# Fitting a Helical Minibinder to an ArsR Family Regulator

A protein surface that mixes oily side chains with charged ones poses a chemical problem. A binder can gain by hiding the oily groups from water, but each polar group it covers gives up water too and needs a new partner. The site considered here was such a surface, on an ArsR family transcriptional regulator from unclassified Candidatus Bathyarchaeota.

The target sequence, possibly a single domain of the protein: MFLKQLSKEKRNILELLWRMNRPVDLEKIVQETGLKTRSIIVHLSTLKKMGYVSMTDEGLYSVTDKGKEALGLSKIDRDLAIRLLSKVPQERAFHFYIEVDKPLMVSADSLTDFYEKIQNIDVKSIEFHTLRRDFELWIHFLGDVELAKRLRAFRESNLTGEELRRKIYEAVKSRCEELQRIVSSPLKAQS

The starting minibinder, 64 residues long: LEELKEKLARLSAEFVATYMAWMANLKDDKLADRLLAKASDLLDQMDVVRSQIKEAKIREAANQ

Folding the sequences together gives this model.
């Protein structure tokens, strides 16, 4: 049996599920893609058989790790997840500014510390750093390519203000929760 | 495919070195601006190479 190439429509569905960053139902996928419902049902069936998409008992779809690999995203193993969640030395911490030469004297020394700071920092600082790609560069430097890509998407969507804060907060918090689940997963402890 | 993976590794190492150099030279405005711009460009180059790796993996899967 020959492997099937992903059609552009299947790739678009997979990419959408990754961007949504939560399980979503069929109606949402139809709404966001503009494709016919019957076509999406067929595509999802194929993607599920390929192991790229999973479905809950409630009919909610999400991308799997194998699906992320098909999108070109690296898998995070337990060792990398531990490092991504770790505190960094102060000299590698993120330091918040409101504009050039105007530091807020606030820093974040971990991804957890970062989303807590994002919740309350002056929104002008968030807009300043987003436009300059400072968040993307720092998160990439920490080693989280996928999270850096999510923040890039927010910049490219021209998000501003409190919507931008909320998107960044939710993405980083959700990512930390995902990483913590990877760290806490039972592996070969009892094999 | 291996050439692309080697290129990505080289770009990633250069990015880390450039970003660390930026952090060490914040007091020199011209150098810091140049280093940050280079780090940003390296990030974009890595995204292009990642896309090329994705396409190469798809072609290999299709040929199996």
């Amino acid at each position: 049996m020959f492997l099937k190439q992903l059609s552009k429509e299947k790739r678009n569905i997979l990419e959408l599920l990754w961007r949504m960053n939560r399980p979503v139902d069929l109606e949402k996928i139809v709404q966001e893609t503009g494709l016919k419902t019957r076509s999406i049902i067929v595509h999802l069936s194929t993607l599920k058989k390929m192991g790229y998409v999973s479905m809950t008992d409630e009919g909610l779809y999400s991308v799997t790790d194998k699906g992320k690999e098909a999108l070109g995203l690296s898998k995070i193993d337990r060792d990398l997840a531990i490092r991504l969640l770790s505190k960094v030395p102060q000299e590698r911490a993120f330091h918040f500014y409101i504009e050039v030469d105007k530091p807020l004297m606030v820093s974040a020394d971990s991804l957890t510390d970062f989303y807590e700071k994002i919740q309350n920092i002056d929104v002008k600082s968030i807009e300043f750093h987003t436009l300059r790609r400072d968040f993307e560069l720092w998160i990439h430097f920490l080693g989280d390519v996928e999270l850096a890509k999510r923040l890039r998407a927010f910049r490219e969507s021209n998000l501003t203000g409190e919507e931008l804060r909320r998107k960044i907060y939710e993405a980083v918090k959700s990512r930390c929760e995902e990483l913590q689940r990877i760290v806490s997963s039972p592996l070969k402890a009892q094999s | 495919l291996e050439e692309l993976k080697e290129k990505l590794a080289r770009l990633s190492a250069e990015f880390v070195a450039t970003y660390m150099a930026w952090m060490a030279n914040l007091k020199d405005d011209k150098l810091a601006d140049r280093l940050l711009a280079k780090a940003s460009d390296l990030l974009d180059q890595m995204d292009v190479v990642r896309s090329q790796i994705k396409e190469a993996k798809i072609r290999e899967a299709a040929n199996q």

However plausible they seem, all the structures and binding effects below were computed rather than measured.

In the starting model, the binder's first helix laid F15, V16, Y19, M20 and M23 across a patch built around target L137, W138, H140 and F141. Its second helix added L36, L43 and M46, while its D44 and D47 formed salt bridges with nearby target arginines. Farther along, binder K54 and I58 reached target G72 and Q5.

Each mutant carried one or two swaps in the binder and was compared with the current lead, the best design up to that point.

## The central patch and the binder's C-terminal end

The predicted affinity conferred by L43A and M46K trailed that of the starting design by a wide margin. On the second helix, L43 had rested against target L137 and H140, and M46 against that same histidine. The mutant could not be placed reliably on the target. Shrinking a leucine and adding a charge nearby may have spoiled the nonpolar packing, although the two effects could not be separated.

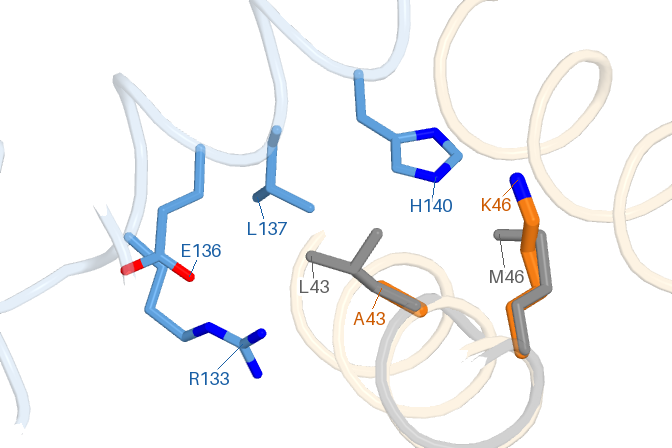
L43A and M46K, overlaid on the earlier pose near target L137 and H140, with old side chains in gray, new ones in orange and target residues in blue. Here and below, any dashes link polar atoms that lie close in one sampled model; the text goes by what most predictions agree on, which may be fewer bonds.

The pair A61L and A62Q was worth a look, because it improved predicted binding. At the end of the second helix, A61 had lacked a steady partner and A62 had only grazed target Q5. Now L61 lay against target L3 and Q62 against target F2, suggesting that longer side chains could reach the target's N-terminus. This mutant became the current lead.

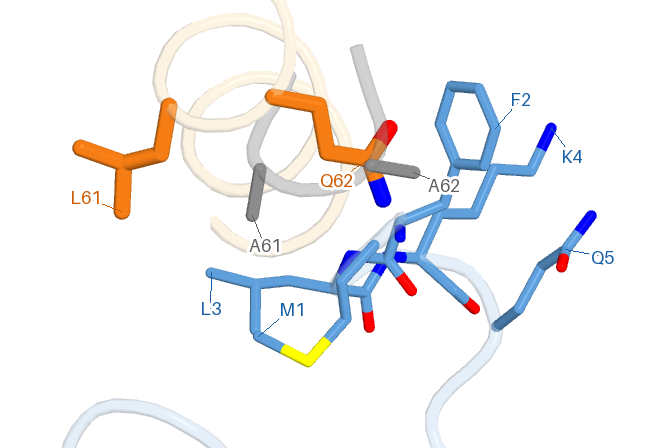
A61L and A62Q beside target F2, L3, K4 and Q5.

The mutant with Y19F and R59K was predicted to be a much worse binder. On the first helix, F19 met target L137, W138 and F141 just as the tyrosine had, and position 59 had no lasting contact before or after. Binder L61 lost touch with target L3, but the contacts did not explain so large a drop.

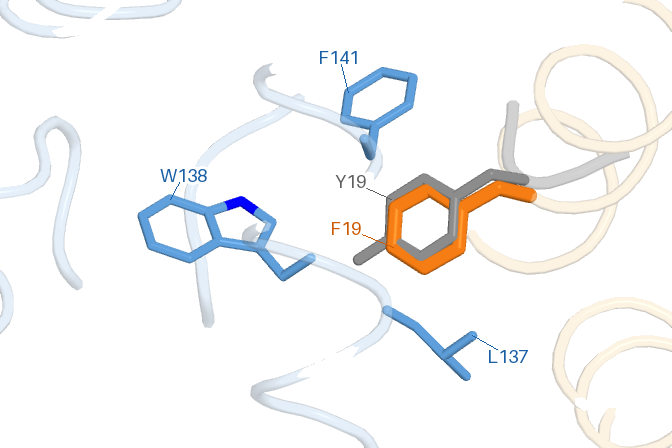
Y19F against target L137, W138 and F141.

Here Y19S sharply lowered predicted binding. The tyrosine ring had spanned target L137, W138 and F141, and with serine no dependable complex emerged. Serine offers a hydroxyl but very little nonpolar surface, so the loss of the ring was the likely cause.

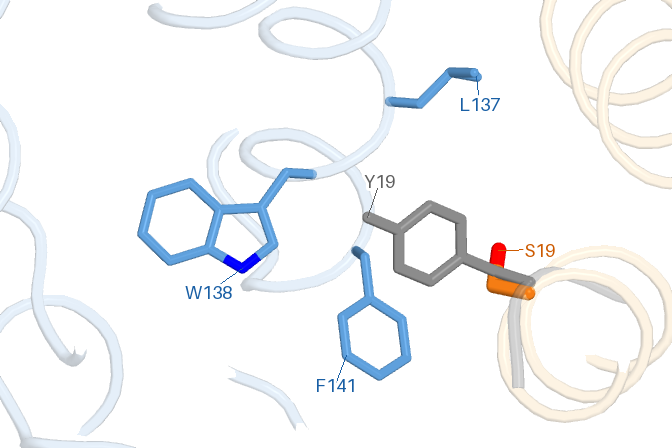
Y19S, overlaid on the earlier pose, with target L137, W138 and F141.

Introduced into the binder, L61M gave a predicted affinity that was essentially conserved. Leucine had touched target L3, whereas the more flexible methionine settled against nothing. That contact therefore seemed to be worth little by itself. The current lead kept L61.

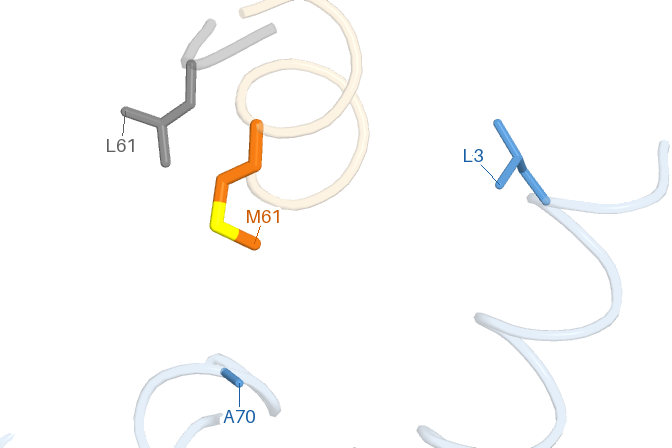
L61M near target L3 and A70.

## The helix faces around target L137

The computed affinity conferred by F15L and M23I fell far below that of the current lead. In the starting model, binder F15 had covered target L137, H140 and F141, and M23 had touched target R92 and F141. The mutant yielded no trustworthy binding mode. Leucine lacks a flat aromatic face and isoleucine branches close to the backbone, so either could have disturbed the fit of the first helix.

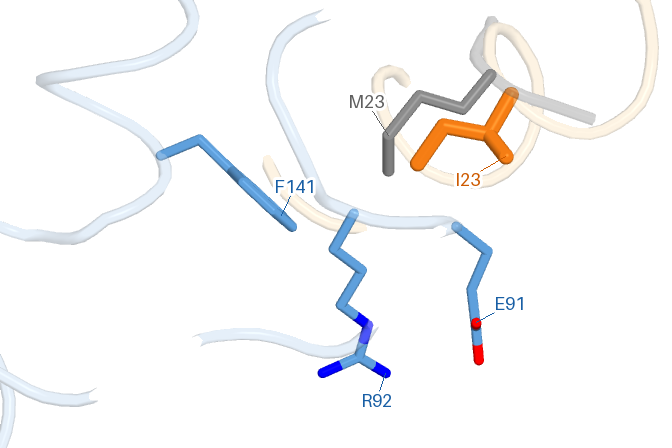
M23I, overlaid on the earlier pose, near target E91, R92 and F141.

A39M deserved a look, because it severely impaired predicted binding. This second-helix alanine had only brushed target L137, and methionine left the binder's placement uncertain. A light contact need not mean an empty cavity, and there was probably too little room for a long side chain.

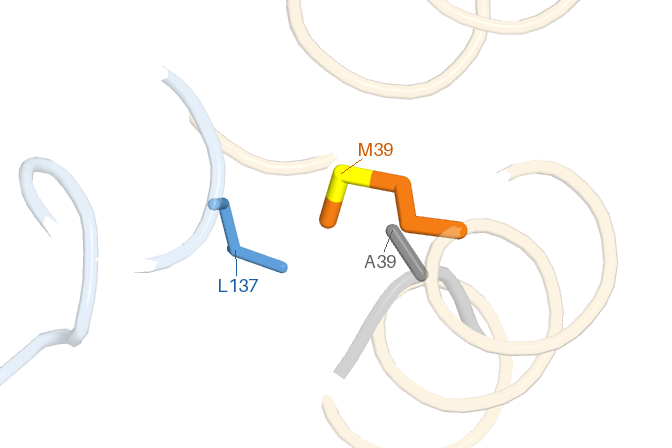
A39M beside target L137.

Y19R with R59F was expected to make a far weaker binder. No convincing complex was obtained. Arginine would bring a charge to the spot where tyrosine had covered target L137, W138 and F141. Since binder R59 had no steady partner to lose, Y19R was the likelier culprit, though it was not tested alone.

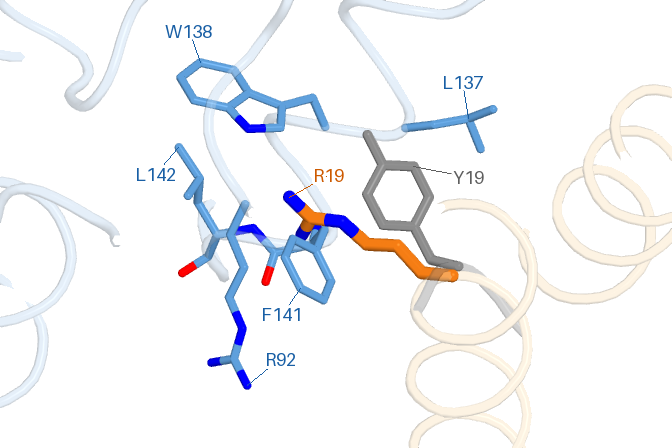
Y19R, overlaid on the earlier pose, among target R92, L137, W138 and F141.

Here L36Y and D44W together greatly lowered modelled binding. Binder L36 had leaned on target L137, and D44 had paired with target R133 and R152. The mutant had no well-defined position on the target. Tryptophan cannot replace the charge of a carboxylate, and either new ring might also have crowded the interface.

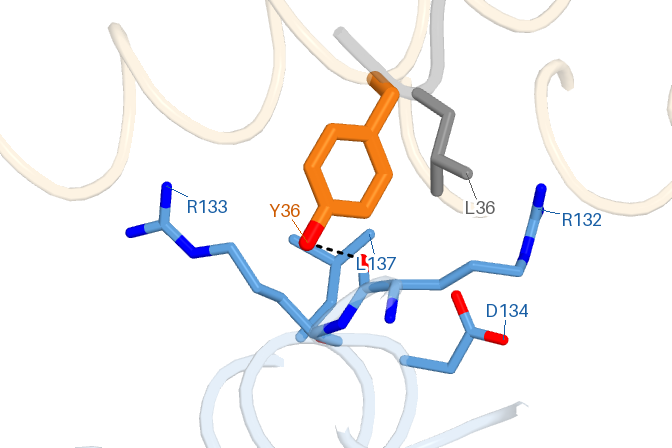
L36Y near target R132, R133, D134 and L137.

Introduced together, A39M and K54I gave a predicted affinity that was badly compromised. M39 did press against target L137, but the binder shifted, and its D44 lost the salt bridges to target R133 and R152. Where K54 had lain against target A70 and L71, I54 only skimmed target E69 and G72. Binder V16 gained contact with target F141, and binder D29 moved away from the like-charged target D101, evidently without making up the loss. The shift was consistent with crowding at position 39.

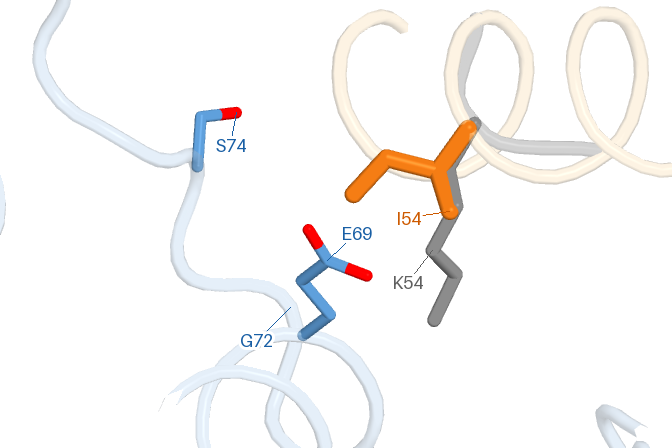
K54I near target E69, G72 and S74, with the old binder superimposed on the new pose.

The predicted affinity conferred by S40M and L43A lagged far behind that of the current lead. S40 had sat at the fringe of target R133 and L137, and L43 against target L137 and H140. The mutant's contacts could not be modelled with confidence. Both mutants containing L43A had now fared poorly, which implicated the lost leucine without isolating it.

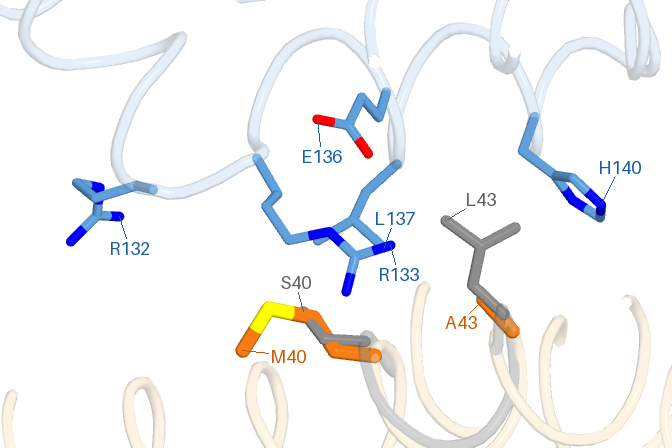
S40M and L43A, overlaid on the earlier pose, near target R133, L137 and H140.

## The polar rim and target H140

L36H merited a look, because it greatly improved predicted binding. Leucine had offered only nonpolar contact with target L137. Histidine instead lay along target R132 and hydrogen-bonded both to its backbone and to target D134. A compact ring that can donate and accept hydrogen bonds apparently suited this polar edge of the patch. Binder W22 also came to rest on target L137. This mutant became the current lead.

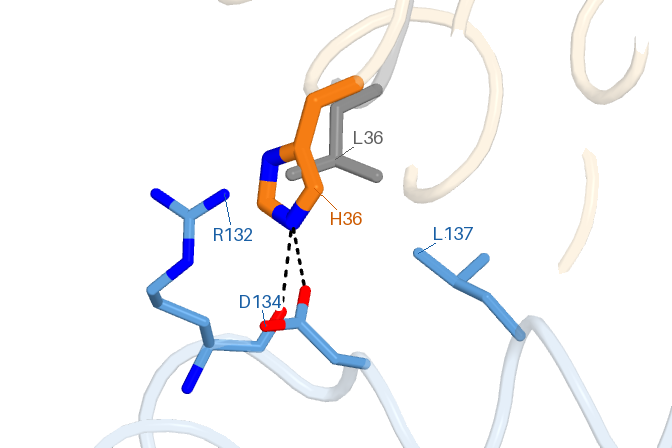
L36H with target R132, D134 and L137.

M20D with S40N was, by prediction, a roughly neutral change. D20 kept the methionine's contact with target F141 and added a salt bridge to target R92. Where serine had made only glancing contact, N40 hydrogen-bonded to the backbone of target R132 and lay against target R133 and L137. Binder V16 and A39 gained contacts too. The cost of stripping water from polar groups may have offset these additions, and neither swap was kept.

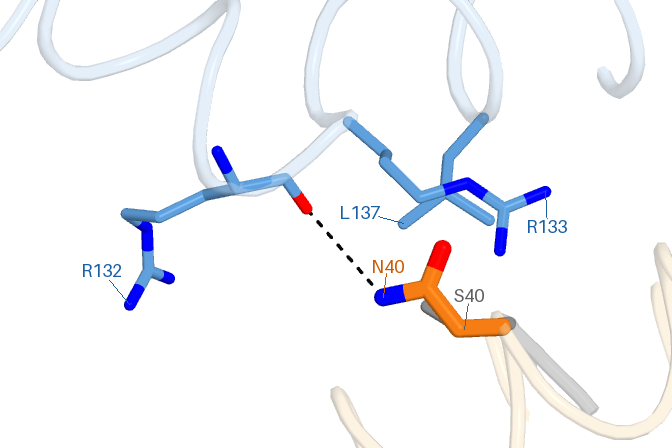
S40N, from the double mutant, beside target R132, R133 and L137.

Here M46I kept predicted binding about steady. Isoleucine scarcely reached target H140, on which methionine had rested, and binder R50 lost its hydrogen bond to the same histidine. Neither interaction seemed essential, and M46 stayed in the current lead.

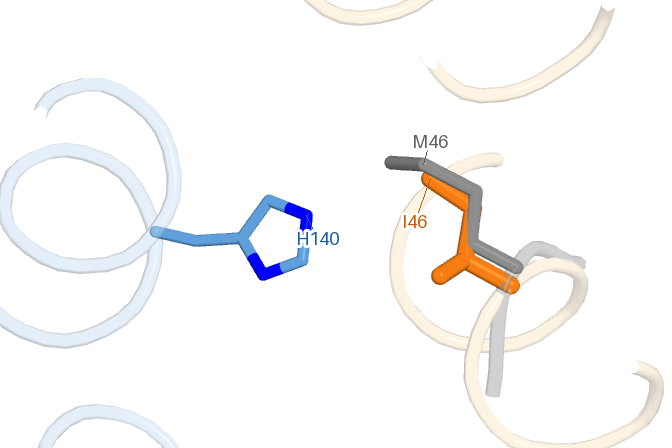
M46I next to target H140.

Introduced alone, S40N left the computed affinity about where it had been. Asparagine again replaced serine's faint contacts with a hydrogen bond to the backbone of target R132 and packing against target R133 and L137. Binder V16 and A39 met target F141 and L137 respectively, while binder K54 parted from target L71 and G72. An extra hydrogen bond thus brought no net gain, and the swap was not carried forward.

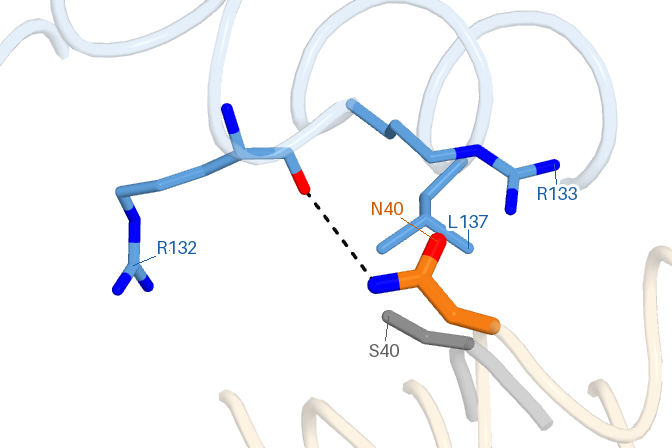
S40N as a single swap, with target R132, R133 and L137.

The predicted affinity conferred by F15L and D29A fell far short of the current lead's. L15 still touched target H140 but no longer reached target L137 or F141, and binder W22 and K54 also lost contacts, although A39 gained one. D29A removed a negative charge close to target D101, which on electrostatic grounds should have been harmless or helpful. The missing aromatic ring was therefore the more plausible cause, in keeping with the earlier F15L mutant.

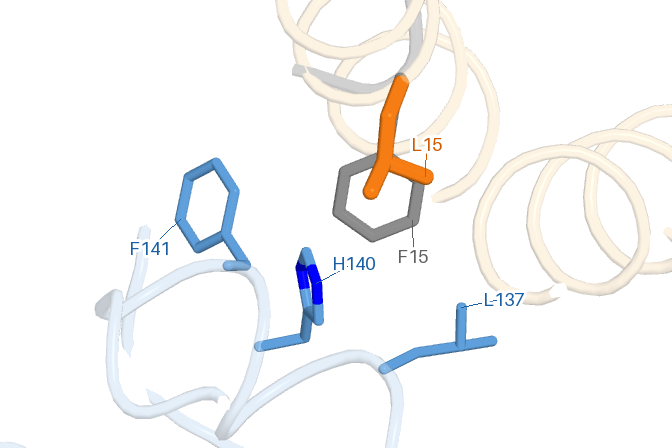
F15L against target L137, H140 and F141.

## The two ends of the interface

The pair K54G and Q62A was worth examining, because it improved predicted binding. K54 had lain on target L71 and G72, whereas glycine only grazed target E69, A70 and G72. Position 62, restored to alanine, exchanged target Q5 for target K4. Meanwhile binder I58 settled against target L6 and A70. Glycine usually destabilizes a helix, but removing the lysine may have let this end approach more closely. Neither swap could be credited alone, and both passed into the current lead.

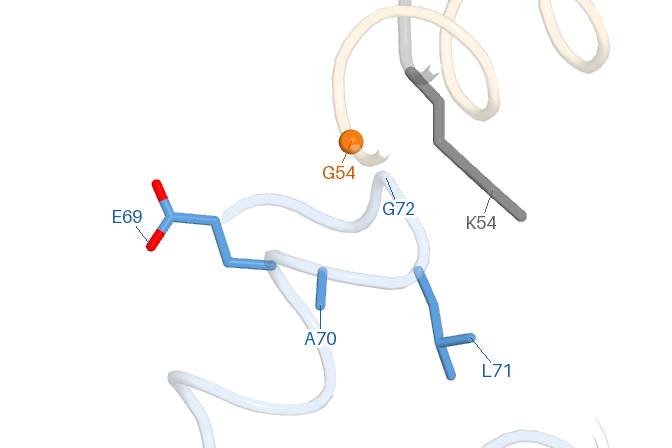
K54G near target E69, A70, L71 and G72.

Y19F with W22Y was predicted to make little difference to binding. F19 retained the contacts with target L137, W138 and F141, while Y22 traded tryptophan's packing against target L137 for a hydrogen bond to target R132. Binder H36 picked up target L137, and binder M23 met target F141. The hydroxyl of Y19 was thus dispensable in this setting, and the earlier drop with Y19F may have depended on its partner swap or on the surrounding sequence. The current lead was unchanged.

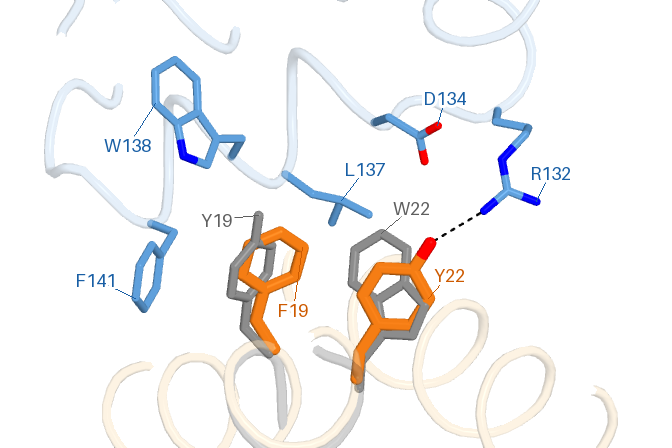
Y19F and W22Y with target R132, D134, L137, W138 and F141.

## The interface as a whole

The best design carried L36H, K54G and A61L, and it was predicted to bind far better than the starting design, with a confidently modelled interface.

Its sequence: LEELKEKLARLSAEFVATYMAWMANLKDDKLADRLHAKASDLLDQMDVVRSQIGEAKIRELANQ

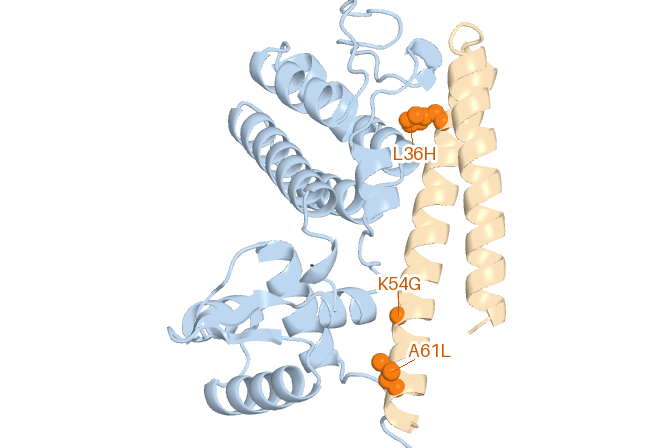
The whole final complex, with the target in pale blue, the binder in pale orange and the side chains that differ from the start as orange spheres.

The predictions favored aromatic rings at binder positions 15 and 19, covering the patch around target L137 and F141, with leucine at 43 alongside. The evidence was most direct at 19, since 15 and 43 were changed only in pairs. At the polar rim they favored histidine at 36, within hydrogen-bonding reach of target R132 and D134. The acidic D44 and D47 stayed paired with the target's arginines, D44 with R133 and R152 and D47 with R152, although neither was tested alone.

Toward the binder's C-terminus, the preferred combination was glycine at 54 and alanine at 62, with I58 against target L6 and A70 and E55 paired with target R11. Binder positions 20, 22, 40, 46 and 61 each tolerated an alternative without benefit. The predictions argued against a long side chain at 39 and a small polar one at 19, and, less directly, against a charge at 19, trimming 15 or 43, or trading the acid at 44 for a bulky ring. What they favored overall was a snug aromatic center bordered by polar groups matched to the target's own.